# Shaping a minibinder for a Mu transposase domain

The surface covered by the binder is a patchwork of loops, short strands and helical turns, where exposed phenylalanines and methionines lie beside acidic side chains. It belongs to a Mu transposase domain-containing protein from Bacillaceae. Every structure and outcome here is a computer prediction, and no binding has been measured.

Target sequence: MGTVKPLFPTSRWESREVSKDCFISYLGNKYSVPFRFASQRVKIRVTLEQELEIYDELECIAQHPLISEKAKMSMKAEHFEGIHSAKKRAEAKES

Starting binder, 87 residues: PSERELLEEIKRRIIKVLYEEEEEEKREIRKLEIDSEEILRDIDARFRLKRNLVRNAKSVDEAMMYAEVFLEKNPAIVESLRRLRNQ

Predicted structure:
Amino acid sequence: MGTVKPLFPTSRWESREVSKDCFISYLGNKYSVPFRFASQRVKIRVTLEQELEIYDELECIAQHPLISEKAKMSMKAEHFEGIHSAKKRAEAKES
Amino acid sequence: PSERELLEEIKRRIIKVLYEEEEEEKREIRKLEIDSEEILRDIDARFRLKRNLVRNAKSVDEAMMYAEVFLEKNPAIVESLRRLRNQ
């Protein structure tokens, strides 16, 4: 038996286009992605913890709690930051 | 004030603060005395996106969500908007 079952429940990868407004749609809700990915395609999956993970290739670029309602939005402030501002915020945390 | 008048006032205040934040970011970049054209274009594009989202908000709840997300560095302003909403 050469087949090894995944250690995790079936995580299915789906493709989504990031809008010009930097959101993807999933099950009737919108989830922000970092600004630099506007108008690109990304991969998404839902984890066992009911988190929506968004990937560019091998990099997880965003993570949101999965919204159980409809017509709602989940936004992360860091998705609308520039690289310079993100560095200043990271440095403040380390100090 | 009607719900629409309240929405437009909240939008106006958020957009004003976004312009102020944009100018502050540009000022900080210009202090670095580096070739900053790409960074300044990034700042411009990001703040245009934020303002467009706010302008297109269809409800006070949506506008307040943008305030909570975009203006977290200005908690006093966000609190003033919450008070205006609850007036």

At the start, the binder's helix 2 lays A45, R46, L49 and L53 across target D21, F23, F35 and the stretch from F80 to G82. From helix 3, M65, Y66, V69 and F70 cover target M73, M75, A77 and F80. Each trial alters the binder and is compared with the best design so far.

## Trial 1

Problem: What does Y66T do in helix 3?

Solution: Predicted binding is about the same, so Y66 stays. The tyrosine lies against target M73 and M75, whereas the shorter threonine finds no lasting partner. The binder shifts, bringing its L53 onto target F80 and taking its A45 off target F35. The new contact may offset the losses.

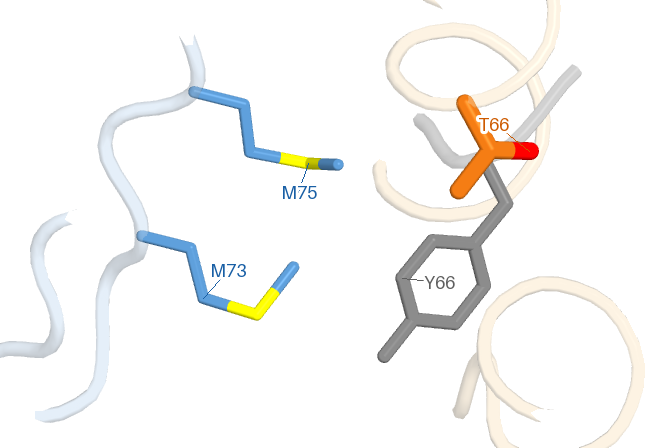
Y66T beside target M73 and M75, with the old side chain gray, the new one orange and target residues blue. These views use one predicted model apiece and draw its polar contacts as dashes; the discussion ignores those that don't recur across predictions.

## Trial 2

Problem: How does E33L+D42E+L49I fare, spanning a loop and helix 2?

Solution: It is predicted to impair binding greatly and is dropped. Beforehand, E33 has no steady partner, D42 grazes target F35 and G82, and L49 nestles against target D21, F35 and F80. The variant cannot be placed reliably, and we cannot single out a cause.

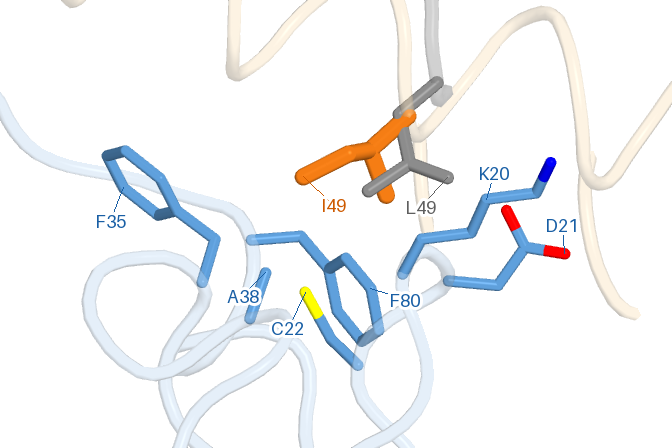
L49I with target D21, F35 and F80.

## Trial 3

Problem: What follows from D42E+R46Q+L49H, all in helix 2?

Solution: The trio is predicted to impair binding and is set aside. E42 only brushes target G82 and R89. Q46 keeps target F35 and G82 but loses the arginine's contact with E81 and its hydrogen bond to the F80 backbone. H49, more polar than leucine, loses target F35. Either loss could contribute.

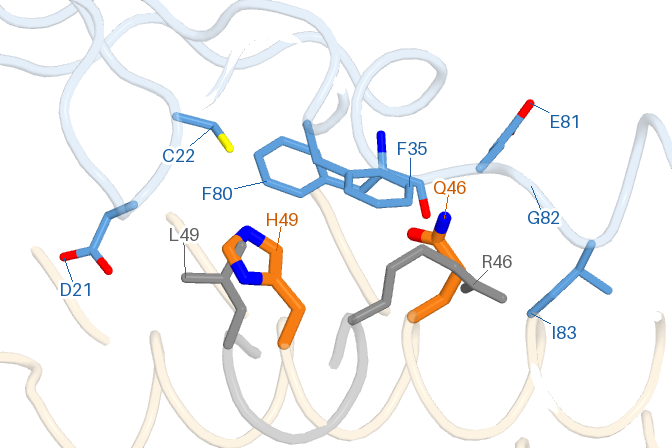
R46Q and L49H among target D21, F35, F80, E81 and G82.

## Trial 4

Problem: What happens with K73Y, in a binder loop?

Solution: The model predicts impaired binding, so K73 remains. The lysine has no regular partner, while the tyrosine rests against target K88 and R89. The contacts do not explain the decline, and they show that touching more of the target need not help.

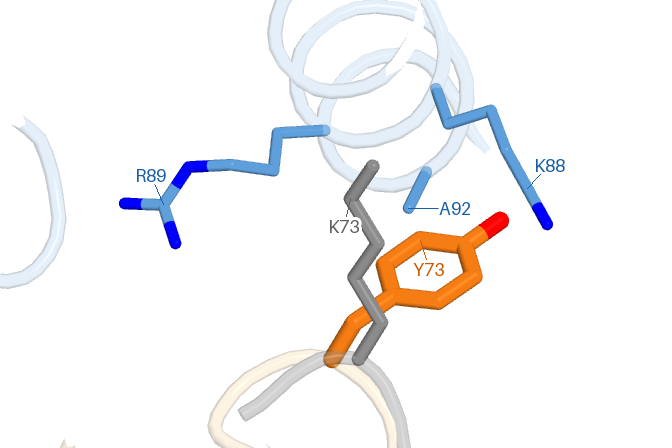
K73Y near target K88 and R89, with the old binder laid onto the new pose.

## Trial 5

Problem: How does helix 2 respond to K50M?

Solution: This change is predicted to impair binding severely and is rejected. K50 only skims target F80, and with methionine no dependable complex emerges. Methionine usually suits an aromatic neighbor, so local chemistry offers no clear explanation.

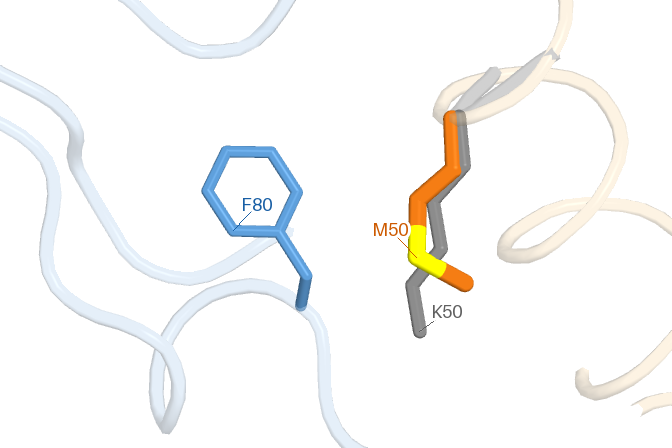
K50M beside target F80, with the variant laid onto the earlier design's pose.

## Trial 6

Problem: What comes of A45S in helix 2?

Solution: Binding is predicted to be essentially unchanged, and A45 stays. Both small side chains touch target F35. The binder moves, however: its R46 loses the hydrogen bond to the target F80 backbone, and its E25 approaches the similarly charged target E81. Neither has an evident net cost.

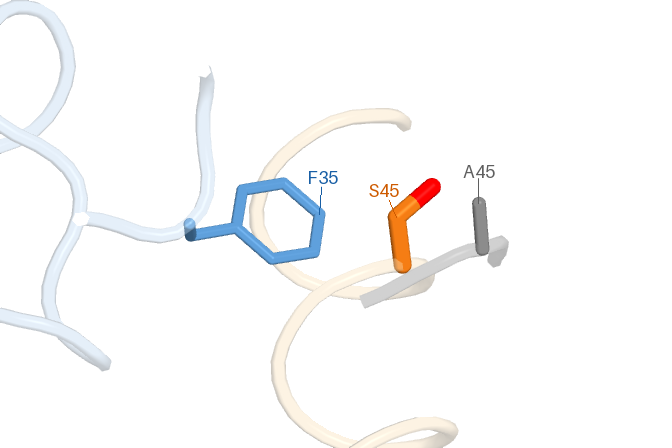
A45S next to target F35.

## Trial 7

Problem: What is the effect of E25V in helix 1?

Solution: It is predicted to impair binding sharply and is discarded. E25 holds no steady contact, yet the valine variant has no trustworthy placement. Contacts cannot explain this; perhaps the exposed glutamate supports the binder's own helix.

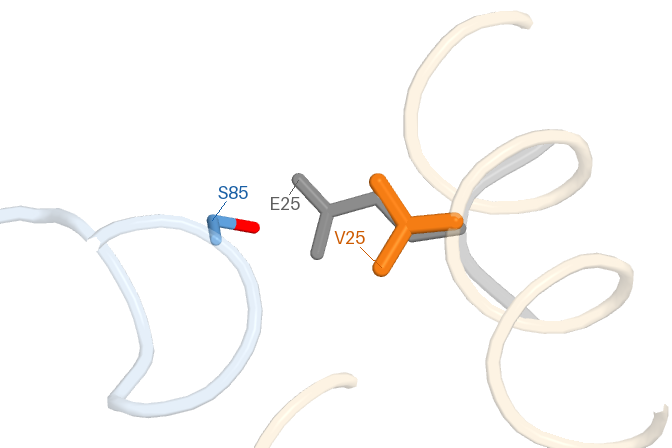
E25V near target S85, with the variant laid onto the earlier design's pose.

## Trial 8

Problem: What does L32V do, also in helix 1?

Solution: It is predicted to improve binding, and this becomes the best design so far. Neither side chain touches the target consistently, and binder A45 loses its contact with target F35. The interface leaves the gain unexplained.

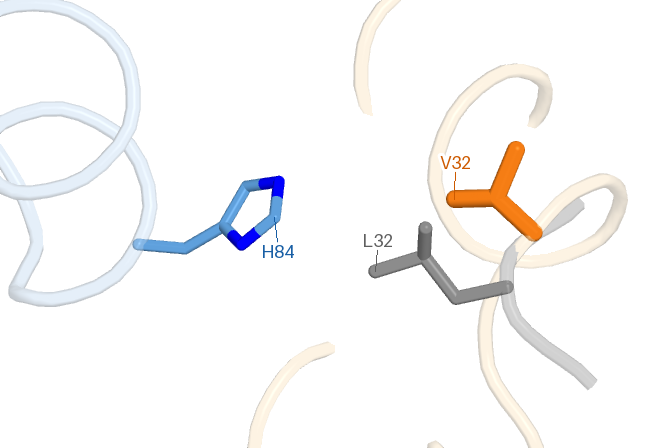
L32V near target H84.

## Trial 9

Problem: How does helix 1 take E28P+I29M?

Solution: The pair is predicted to impair binding and is not kept. Neither original residue has a steady partner, P28 gains none, and M29 merely grazes target A86. Proline lacks the backbone hydrogen that helices rely on, making it a plausible but unproven cause.

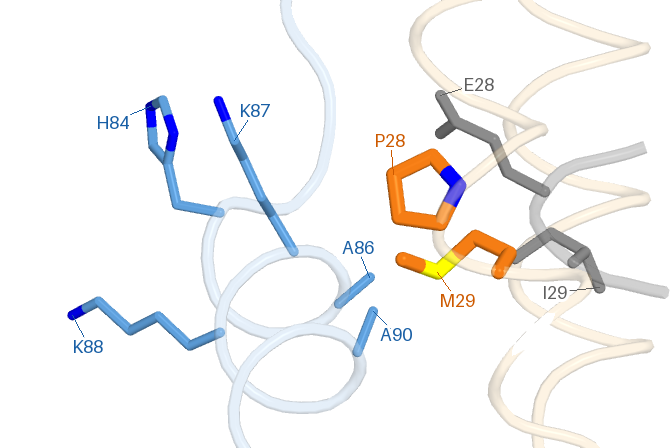
I29M and E28P near target H84, A86 and K88.

## Trial 10

Problem: What results from E25R+F70M, in helices 1 and 3?

Solution: Together they are predicted to impair binding heavily, and both are dropped. Beforehand, E25 brushes target S85 and F70 sits against target M75 and F80. Afterward, the binder's position is uncertain. As in trial 7, E25 is gone, though F70M may contribute too.

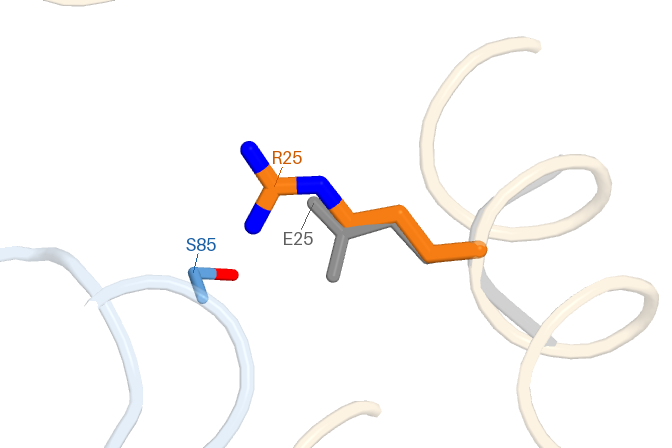
E25R near target S85, with the variant laid onto the earlier design's pose.

## Trial 11

Problem: What does L53I do in helix 2?

Solution: Predicted binding holds roughly level, so L53 stays. Isoleucine keeps the leucine's contacts with target D21 and F23 and also reaches F80. The site appears to accept either shape of bulky, nonpolar side chain.

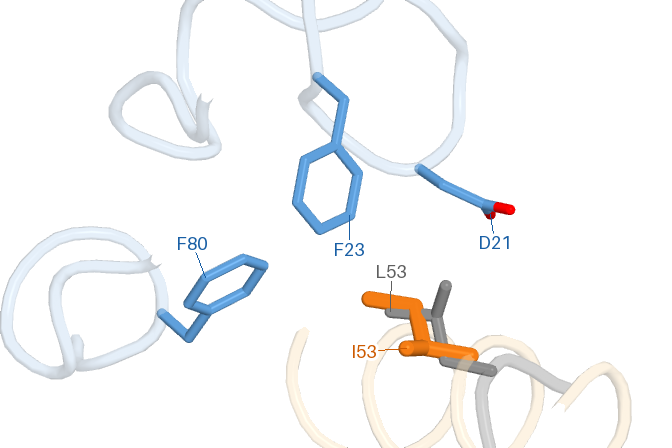
L53I with target D21, F23 and F80.

## Trial 12

Problem: And what about L53A?

Solution: Alanine is predicted to impair binding greatly and is rejected. Leucine covers target D21 and F23, but with only a methyl group here the model finds no convincing complex. Taken with trial 11, this suggests that the position needs hydrophobic bulk.

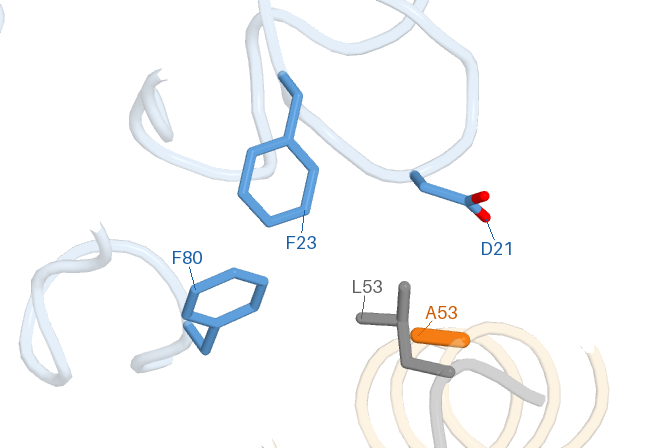
L53A with target D21, F23 and F80.

## Trial 13

Problem: How does E28H+I29R+L49K fare across helices 1 and 2?

Solution: The set is predicted to impair binding drastically and is abandoned, with no reliable placement. E28 and I29 have no steady partners to lose, but L49 meets target D21, F35 and F80. A charge may sit poorly among those rings, although no variant tests L49K alone.

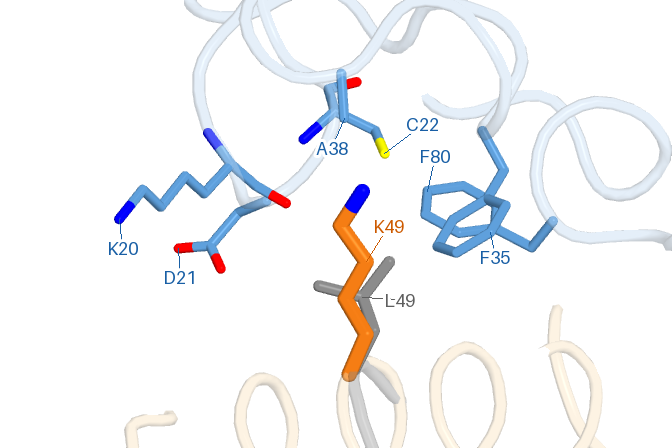
L49K near target D21, F35 and F80, with the variant laid onto the earlier design's pose.

## Trial 14

Problem: What comes of E28D in helix 1?

Solution: It is predicted to leave binding much as it is, and E28 remains. Unlike the glutamate, the aspartate touches target K88 and forms a salt bridge with it. Exposed charge pairs compete with water, which may be why this one adds little.

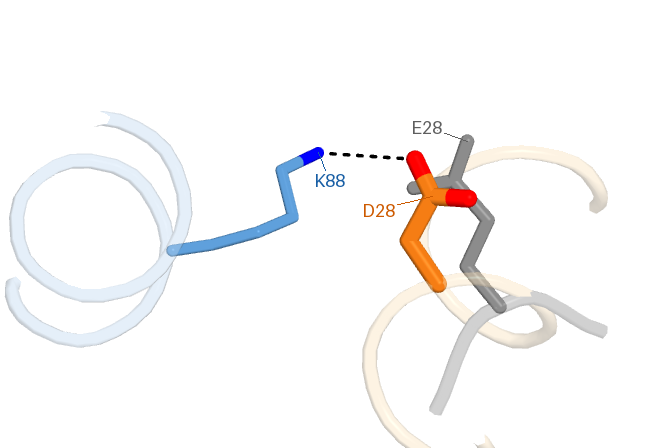
D28, from the change E28D, beside target K88.

## Trial 15

Problem: What happens with E33L+L53A+M65Q, in a loop and helices 2 and 3?

Solution: This combination is predicted to impair binding severely and is dropped. E33 has no steady partner, L53 meets target D21 and F23, and M65 meets target M73 and M75. The variant cannot be positioned with confidence. L53A does the same alone, so we learn little about its companions.

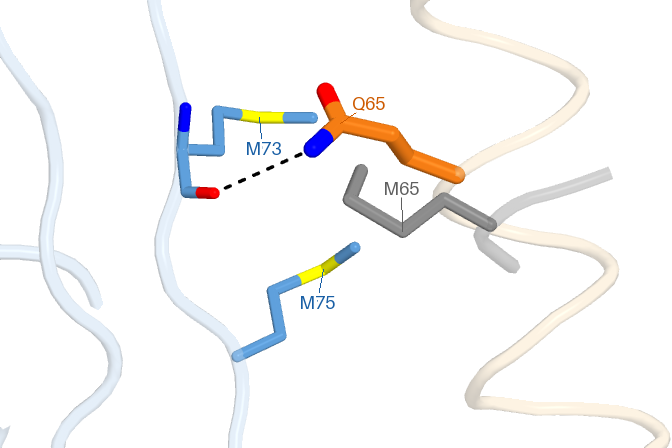
M65Q with target M73 and M75.

## Trial 16

Problem: What does D42E+L49I do in helix 2?

Solution: The pair is predicted to improve binding and joins L32V in the best design so far. D42 only skims target F35, G82 and I83, while the longer E42 settles against F35. I49 keeps target D21 and F80 and trades F35 for C22, and binder R46 now lies against F80. The two changes seem to share out this surface differently, and neither earns sole credit.

Both appear in trial 2, which casts suspicion on E33L there, although that variant also lacks L32V.

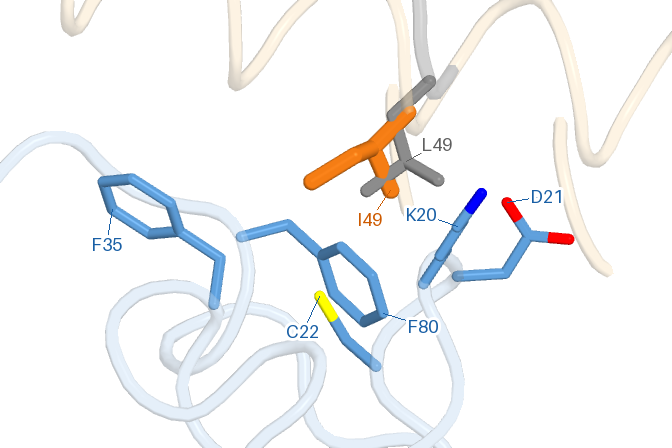
L49I among target D21, C22, F35 and F80.

## Trial 17

Problem: What is the effect of M65Q alone, in helix 3?

Solution: It is predicted to improve binding and is carried forward. Glutamine preserves the methionine's contacts with target M73 and M75 and adds a hydrogen bond to the M73 backbone. Similar reach with a polar tip probably explains the gain.

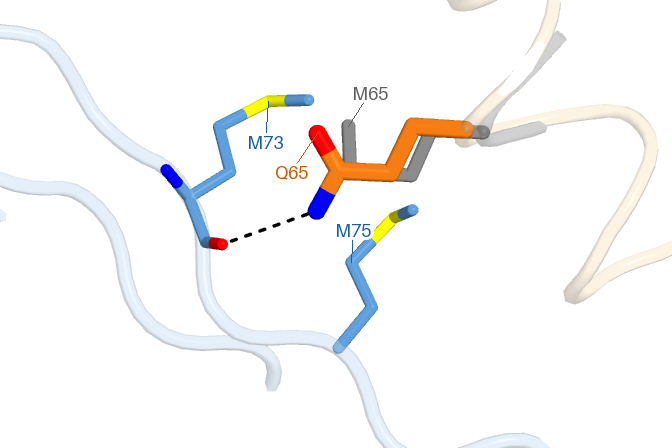
M65Q beside target M73 and M75.

## Trial 18

Problem: How does V32E+K50M+F70L fare, with a change in each of helices 1, 2 and 3?

Solution: The trio is predicted to improve binding, and all three are kept. Where valine has no partner, E32 hydrogen-bonds to target H84 and forms a salt bridge with K88. M50 lies against target F80, as the lysine does by this stage. L70 retains the phenylalanine's contact with F80 and also reaches target M75.

Elsewhere, binder E42 gains target G82 and a hydrogen bond to the I83 backbone, while I49 leaves F80 and Q65 loses its bond to M73. Credit cannot be divided, but the contrast with trial 5 suggests that the effect of K50M depends on the rest of the binder.

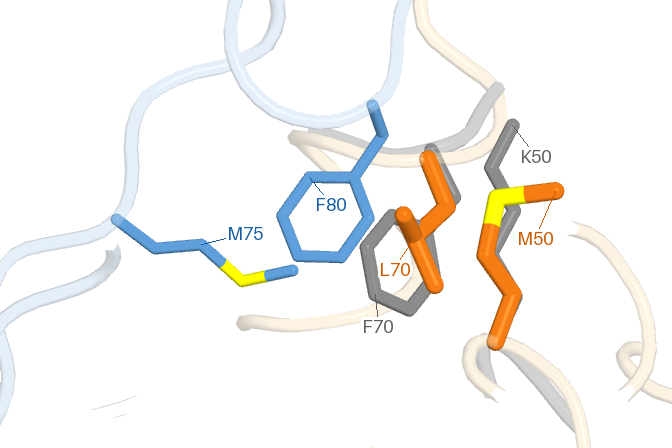
F70L and K50M with target M75 and F80.

## The final design

The design from trial 18 is the best overall, carrying L32E+D42E+L49I+K50M+M65Q+F70L relative to the start. It is predicted to improve binding greatly, and its interface is modelled with confidence.

Final binder: PSERELLEEIKRRIIKVLYEEEEEEKREIRKEEIDSEEILREIDARFRIMRNLVRNAKSVDEAMQYAEVLLEKNPAIVESLRRLRNQ

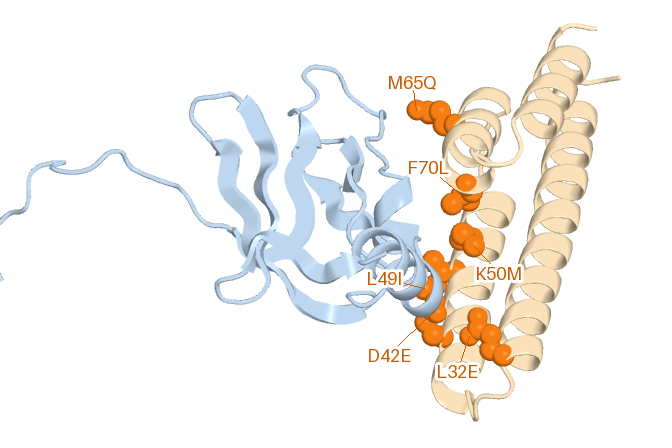
The whole final complex, with the target pale blue, the binder pale orange and side chains that differ from the start as orange spheres.

## What this target wants

The predictions favor nonpolar cover around target F80, supplied by binder M50, L53 and L70. Position 53, which also meets target D21 and F23, needs the bulk of leucine or isoleucine. Binder I49 fits against target D21 and C22, while Y66, V69 and L70 cover target M75, although Y66 proves replaceable early on.

Around this center, the favored side chains are long with polar tips. Binder R46 and E42 lie against target F35 and hydrogen-bond to the backbone at F80 and I83, and Q65 rests on target M73. At the edges, binder E32 pairs with target H84 and K88, and binder E62 and Y66 engage target K30.

The predictions argue against alanine at binder position 53, valine at 25 and tyrosine at 73. Less certainly, because these come only in combinations, they disfavor proline at 28, leucine at 33, glutamine at 46, and histidine or lysine at 49.